Designing a minibinder for a Streptosporangiaceae GNAT superfamily N-acetyltransferase

The surface that the binder covers runs from a helix bearing both acidic and basic side chains across a group of strands and their neighboring loops. It belongs to a GNAT superfamily N-acetyltransferase from Streptosporangiaceae, which the 92-residue minibinder meets mainly through its third helix.

Target sequence: MKIRRATVEDAPLIADLNRHVHALHVANRPDLYRQDPPLQDLAAGYADRLGRDDAVAFVAELDDGDAVGYALAVIAHKDETTLFRRDSAIGLRQLAVDPRATRCGVATGLLDAVRDAGRAAGRRRFVTEVWDFNVEARAFYEAAGFVPMTHALEQPL

Starting binder sequence: SAEELLEEVLKYIREGDDMEKAKELLRELVEELGGDPEKLREALNKVEVAFDTFIESKYADIRIFGGSPKGVAKIEREFKRVLRRYREEYLS

Backbone model:
Amino acid sequence: MKIRRATVEDAPLIADLNRHVHALHVANRPDLYRQDPPLQDLAAGYADRLGRDDAVAFVAELDDGDAVGYALAVIAHKDETTLFRRDSAIGLRQLAVDPRATRCGVATGLLDAVRDAGRAAGRRRFVTEVWDFNVEARAFYEAAGFVPMTHALEQPL
Amino acid sequence: SAEELLEEVLKYIREGDDMEKAKELLRELVEELGGDPEKLREALNKVEVAFDTFIESKYADIRIFGGSPKGVAKIEREFKRVLRRYREEYLS
Repeated sequence: MKIRRATVEDAPLIADLNRHVHALHVANRPDLYRQDPPLQDLAAGYADRLGRDDAVAFVAELDDGDAVGYALAVIAHKDETTLFRRDSAIGLRQLAVDPRATRCGVATGLLDAVRDAGRAAGRRRFVTEVWDFNVEARAFYEAAGFVPMTHALEQPL
Repeated sequence: SAEELLEEVLKYIREGDDMEKAKELLRELVEELGGDPEKLREALNKVEVAFDTFIESKYADIRIFGGSPKGVAKIEREFKRVLRRYREEYLS
């Protein structure tokens, strides 16, 4: 398995891999997530995101060159304001693995690559978000050393 | 050209430091393409994708560093209203 840096040319590939995690989101929150978003529109959004100076992304490939996962992260900085101290972070926005490649260490490899990029960029924190319903991802991040930072709460009206 | 105007609009959106300039350039782009609804629709779609990506990034920054979403929400409402007005005026 090889982890490589992604470029804008990977946008269609990443859009396709995103469908695995998107399907989970649709299954759990069909009230929030559109079923079958056009792949071309997803790819255009990823191309725009990957082209930004603060984007850091990786693609995981099996030994045969088959791409089976990706991670998309953002290197971030906040200057001191009236209420907040100077701060810095790498934020993992998305991590998706083809179900056929689970249990091959792909997710861990991608997470490690993002962590290393954050360290190389001198970031103070590594931050991510996960839906409460995604029990497997929550367990993965906990085992990787993440602790809760905040809670987003909702109630029906 | 329309193509150059579009790339300039997208640049200002992606940088995010002068959204008023992005709106000015968007107006020029719409005037340039106003006689070609199909090209205008395509351009507005690309502008909206870039804007949604920028806004998503600003909300993510708030989640990472804290702060009020009020300013980002205002920018989002105002820009989306501009896009909606151009779609209604030229494409309906």

All structures and binding effects here are model predictions, and experiments might show something different. Each candidate makes changes to the baseline, the best binder so far, and is compared with it.

1. What does K46→R, in the binder's third helix, do to binding? Prediction: It is predicted to improve binding. The lysine has no lasting contact with the target, whereas arginine rests against target A44 and forms a salt bridge with target D48. Its longer reach and broad charged tip probably suit this acidic spot on the target helix. R46 enters the baseline.

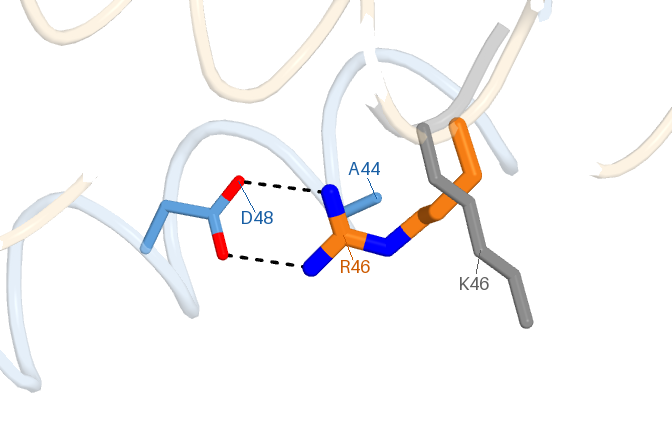
K46→R beside target A44 and D48, with the old side chain in gray, the new one in orange and target residues in blue. Dashes in these pictures mark polar contacts in a single prediction; some don't hold up in repeat predictions, and the text doesn't count them.

2. How does the third-helix pair V49→I/F65→L fare? Prediction: Predicted binding is about the same. Isoleucine meets target D41 and A44 just as valine does. Leucine retains the phenylalanine's contacts with target A76, H77, K78 and D87, loses S88 and A89, and adds a backbone hydrogen bond to K78. Binder D61 also comes near the like-charged target D54. Gains and losses may cancel, and the baseline stays.

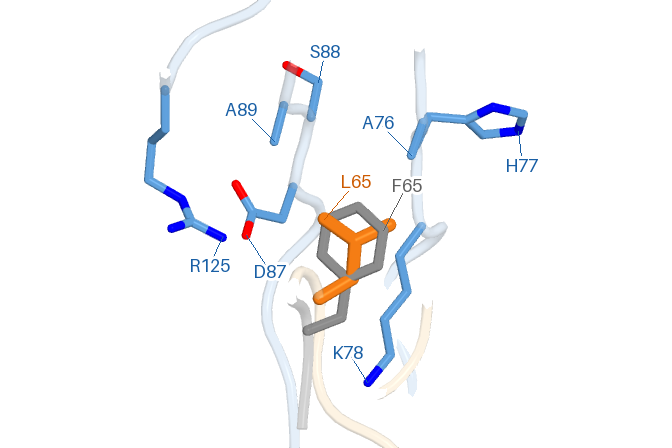
F65→L among target A76, H77, K78, D87, S88, A89 and R125.

3. What if E56→Q/R63→N replaces charges in the third helix with neutral amides? Prediction: Predicted binding is far weaker. In the baseline, binder R63 lies against target E129 in a salt bridge, while binder E56 only grazes target R49. The candidate cannot be placed reliably on the target. Lost charge pairing is a plausible cause, though neither change is isolated, and both are dropped.

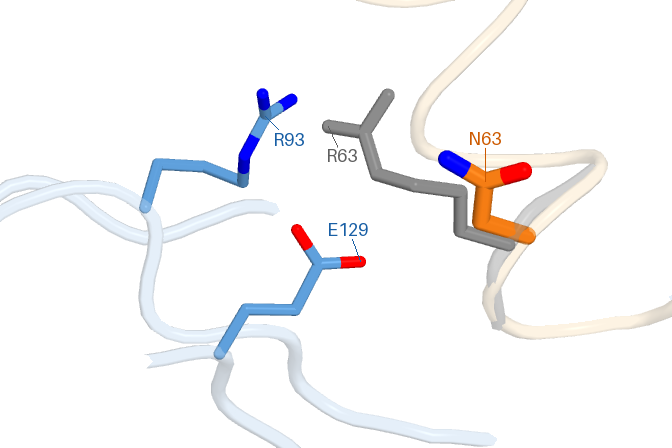
R63→N, overlaid on the baseline pose, near target R93 and E129.

4. What follows from changing consecutive third-helix residues with R63→K/I64→W/F65→E? Prediction: The set is expected to reduce affinity sharply. It alters the binder's salt-bridge partner for target E129, the residue making a backbone hydrogen bond to target R125, and the ring covering the target strands around A76 and A89. No dependable bound structure emerges. Putting a charge in place of that ring may be costly, but the other changes could contribute. None is kept.

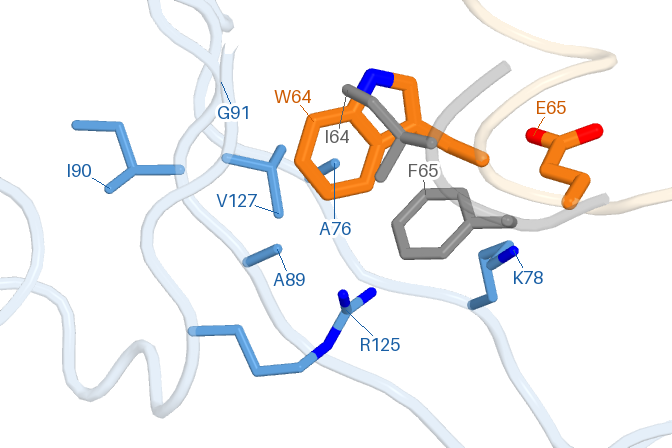
I64→W/F65→E with target A76, K78, A89, I90, G91, R125 and V127.

5. How does the binder respond to R46→A? Prediction: This is predicted to impair binding. Alanine gives up the arginine's contact with target A44 and its salt bridge to target D48, and binder V49 loses touch with target D41. Together with the lysine result, this suggests that the position pays off when its side chain reaches D48. R46 stays.

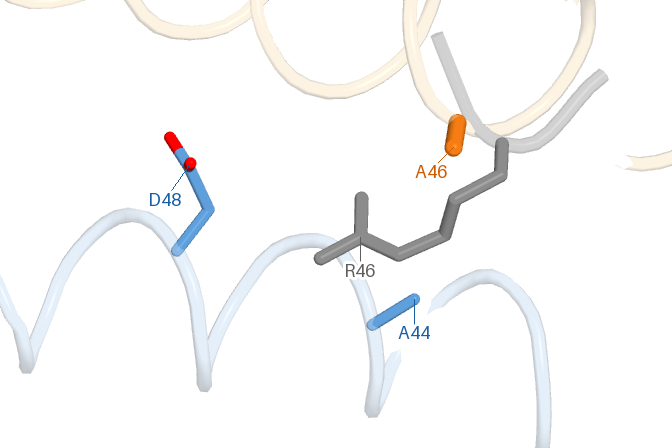
R46→A next to target A44 and D48.

6. What is the effect of R14→D in the binder's first helix? Prediction: A large loss of affinity is expected. Binder R14 has a salt bridge with target D48 and a backbone hydrogen bond to target R52. With aspartate, the binder's placement becomes uncertain, plausibly because attraction to D48 turns into repulsion. The baseline keeps R14.

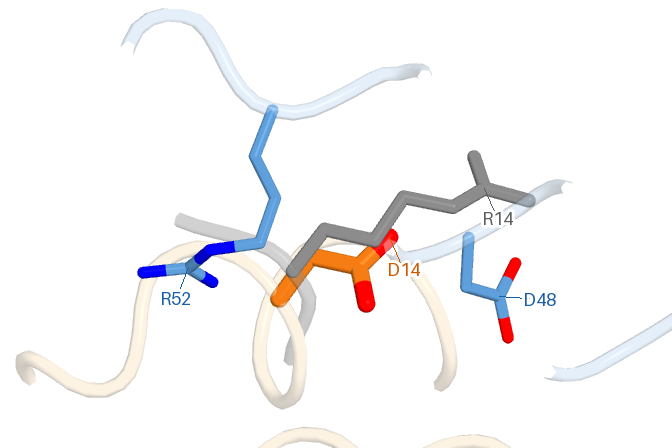
R14→D with target D48 and R52.

7. What comes of adding a hydroxyl in the third helix with F54→Y? Prediction: Predicted binding is essentially unchanged. Either ring merely brushes target R52, so the hydroxyl seems to find nothing useful to do. The baseline retains F54.

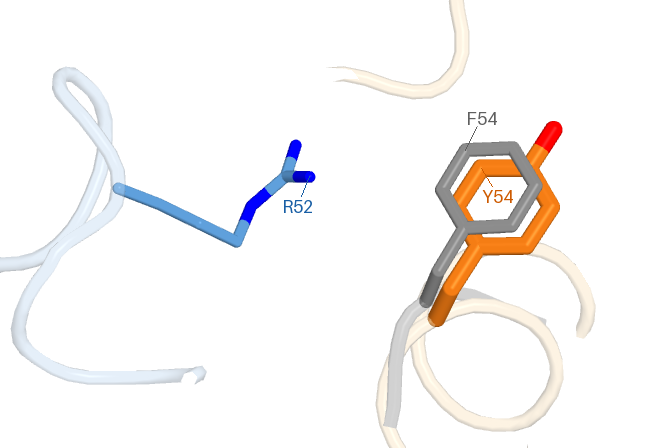
F54→Y beside target R52.

8. Where does the charge reversal E56→R lead? Prediction: It is predicted to impair binding severely. Binder E56 makes only glancing contact with target R49, and the candidate has no trustworthy placement, so contacts alone do not explain the size of the effect. A negative charge may be favored near that target arginine, where a positive one would be repelled. E56 remains.

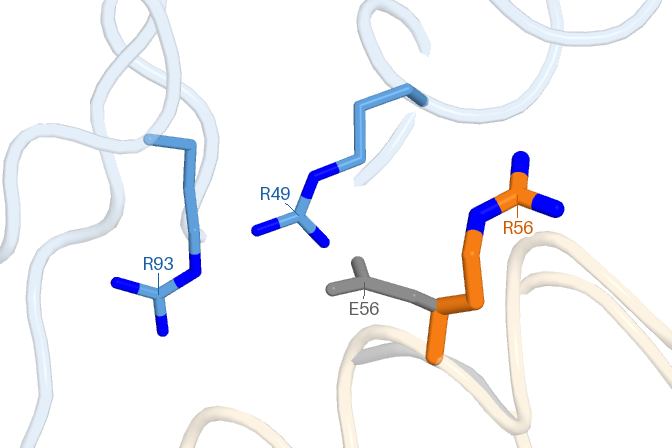
E56→R near target R49 and R93.

9. What happens with N45→R/V49→I, a turn apart on the third helix? Prediction: Predicted binding is stronger. The asparagine has no stable partner, while arginine forms a salt bridge with target D41. Isoleucine preserves the contacts with target D41 and A44, and binder I64 now meets target V127. The new bridge is a likely contributor, although N45→R is not tested alone. Both changes carry forward.

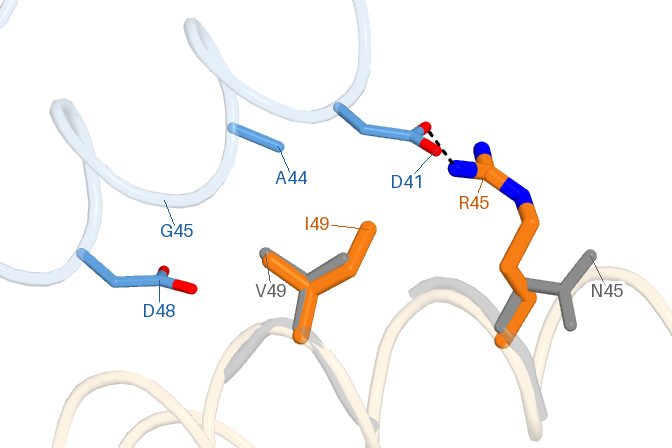
N45→R/V49→I facing target D41, A44, G45 and D48.

10. How does D61→W/F65→S, opposite the target strands, affect binding? Prediction: The pair is expected to reduce affinity greatly. Tryptophan cannot reproduce the salt bridge from binder D61 to target R93, and serine is much smaller and more polar than the ring it replaces. Either could matter, as the candidate's position on the target is unresolved. Neither is adopted.

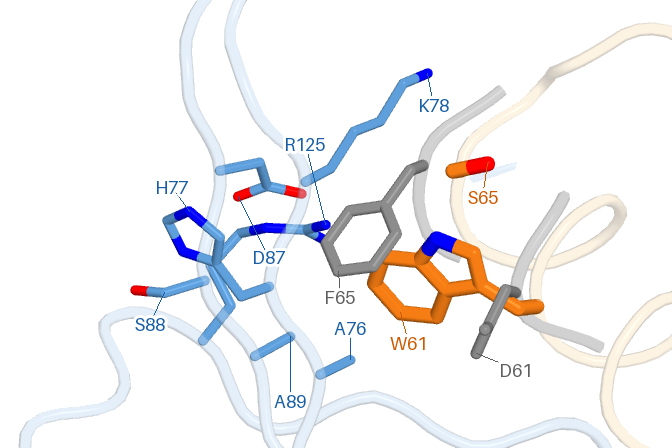
D61→W/F65→S with target A76, H77, K78, D87, S88, A89 and R125.

11. What does F65→V do on its own? Prediction: Predicted binding is much weaker. Valine still touches target A76, K78 and D87 but misses H77, S88 and A89. Binder D61 also loses its bridge to target R93 and sits near the acidic target D54. Since leucine is tolerated in candidate 2, this patch appears to need reach as well as hydrophobic character. F65 stays.

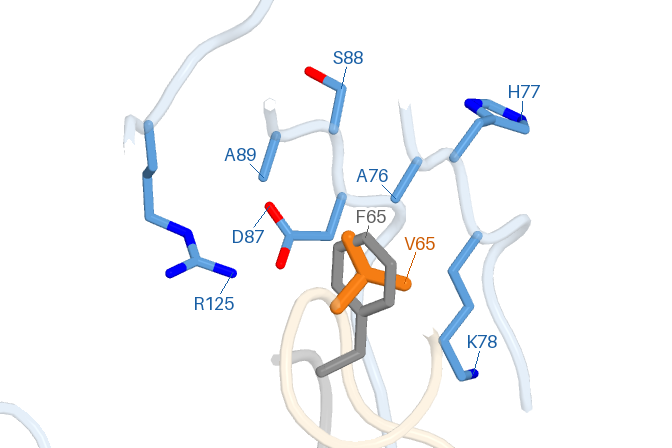
F65→V among target A76, H77, K78, D87, S88, A89 and R125.

12. What results when T53→V swaps a hydroxyl for a methyl in the third helix? Prediction: The change is expected to enhance affinity. Threonine leans on target R49, while valine also meets target G45 and D48. Glycine leaves the target helix's backbone exposed, and a nonpolar group probably fits well there, beside the carbon stems of the charged residues. V53 joins the baseline.

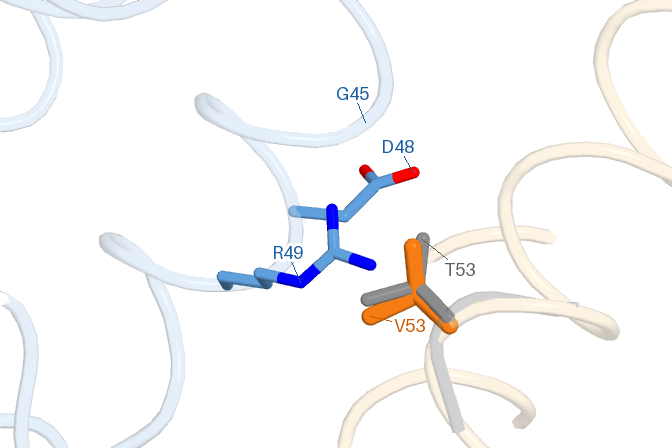
T53→V against target G45, D48 and R49.

13. How does I49→D/V53→H compare with the baseline? Prediction: It is predicted to impair binding heavily. The baseline's nonpolar side chains cover target D41, A44, G45, D48 and R49, and their replacements yield no reliable complex. Aspartate may be repelled by target D41, and histidine may crowd the space over target G45. The binder keeps I49 and V53.

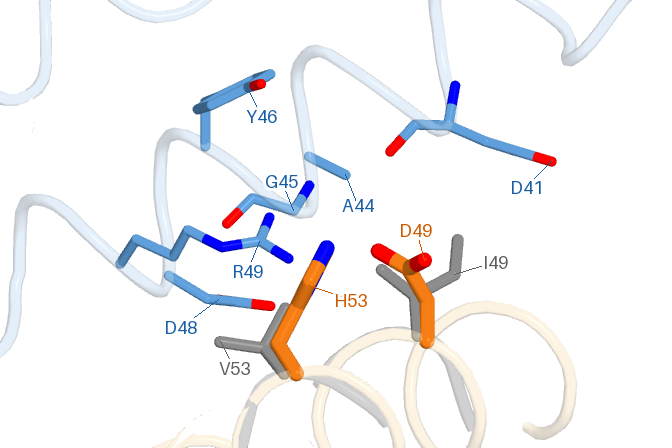
I49→D/V53→H, overlaid on the baseline pose, with target D41, A44, G45, Y46, D48 and R49.

14. What difference does D61→S make? Prediction: Predicted binding is weaker. Serine surrenders the salt bridge to target R93 and makes no lasting contact in return, while binder R63 ends up near that same positive residue. The uncompensated loss and possible repulsion may account for the result. The change is set aside.

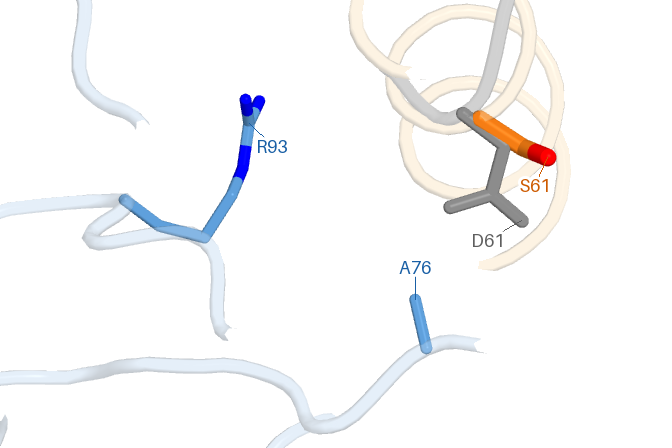
D61→S near target A76 and R93.

15. What about the smaller side chains of R14→S/F54→A? Prediction: They are expected to reduce affinity. Serine keeps the backbone hydrogen bond to target R52 but loses the arginine's packing and salt bridge with target D48. Alanine, like phenylalanine, only skims R52. Farther away, binder D61 parts from target R93 and binder I64 from target V127. The missing arginine seems the likelier cause, but the changes are not separated. Neither is kept.

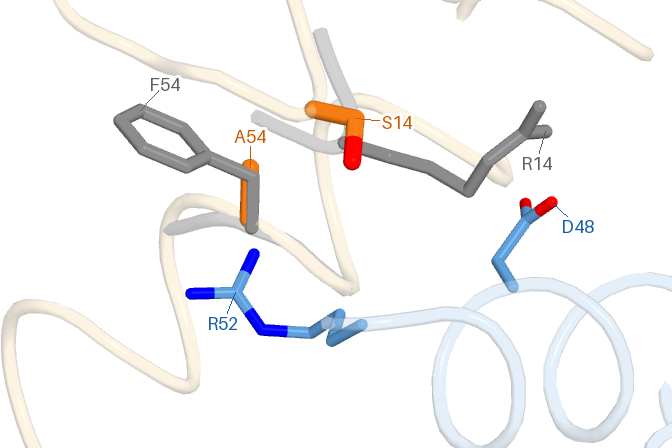
R14→S/F54→A beside target D48 and R52.

16. How does the third-helix combination D52→N/A60→F/D61→V fare? Prediction: It is predicted to improve binding. Binder position 52 has no persistent target contact before or after. Alanine at 60 touches target R93, whereas phenylalanine spreads across target G91, R93 and E129. Valine at 61 trades the R93 salt bridge for contact with target A76. Broader packing over the strands may outweigh the lost bridge, though no single change can be credited. All are carried forward.

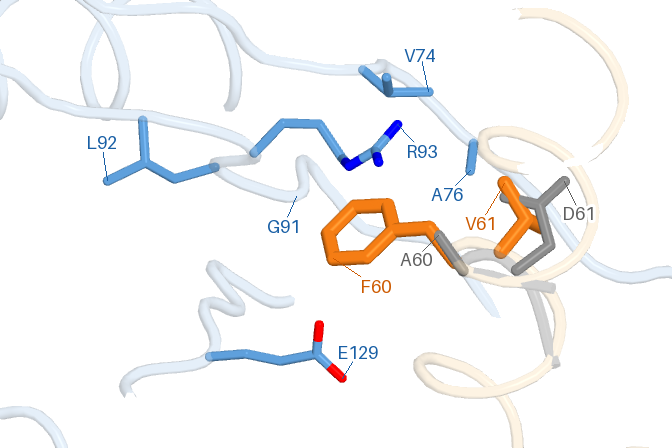
A60→F/D61→V with target V74, A76, G91, L92, R93 and E129.

Candidate 16 is the best design overall. It carries N45→R/K46→R/V49→I/D52→N/T53→V/A60→F/D61→V, its interface is modelled with confidence, and its predicted binding is far stronger than that of the starting binder.

Final binder sequence: SAEELLEEVLKYIREGDDMEKAKELLRELVEELGGDPEKLREALRRVEIAFNVFIESKYFVIRIFGGSPKGVAKIEREFKRVLRRYREEYLS

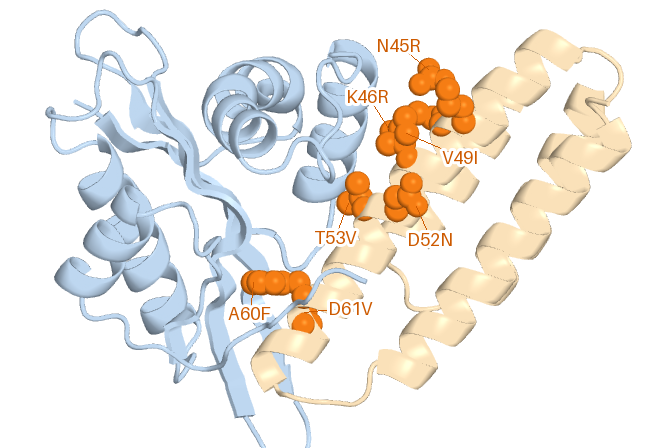
The whole final complex, with the target in pale blue, the binder in pale orange and side chains that differ from the start as orange spheres.

Along the target helix, the predictions favor binder arginines at 14 and 46 to pair with target D48, and at 45 to pair with target D41. They also favor branched nonpolar residues at binder 49 and 53, and a glutamate at 56, which bridges to target R49 in the final model.

Over the target strands, they favor a large hydrophobic side chain at binder 65, along with phenylalanine at 60 and valine at 61, a pair tested only together with D52→N. Binder R63 pairs with target E129, and binder I64 engages target R125 and V127. The predictions argue against reversing the charge at binder 14 or 56, placing acidic and bulky polar groups together at 49 and 53, shrinking 65 to valine, or giving up a salt bridge with no new contact in its place.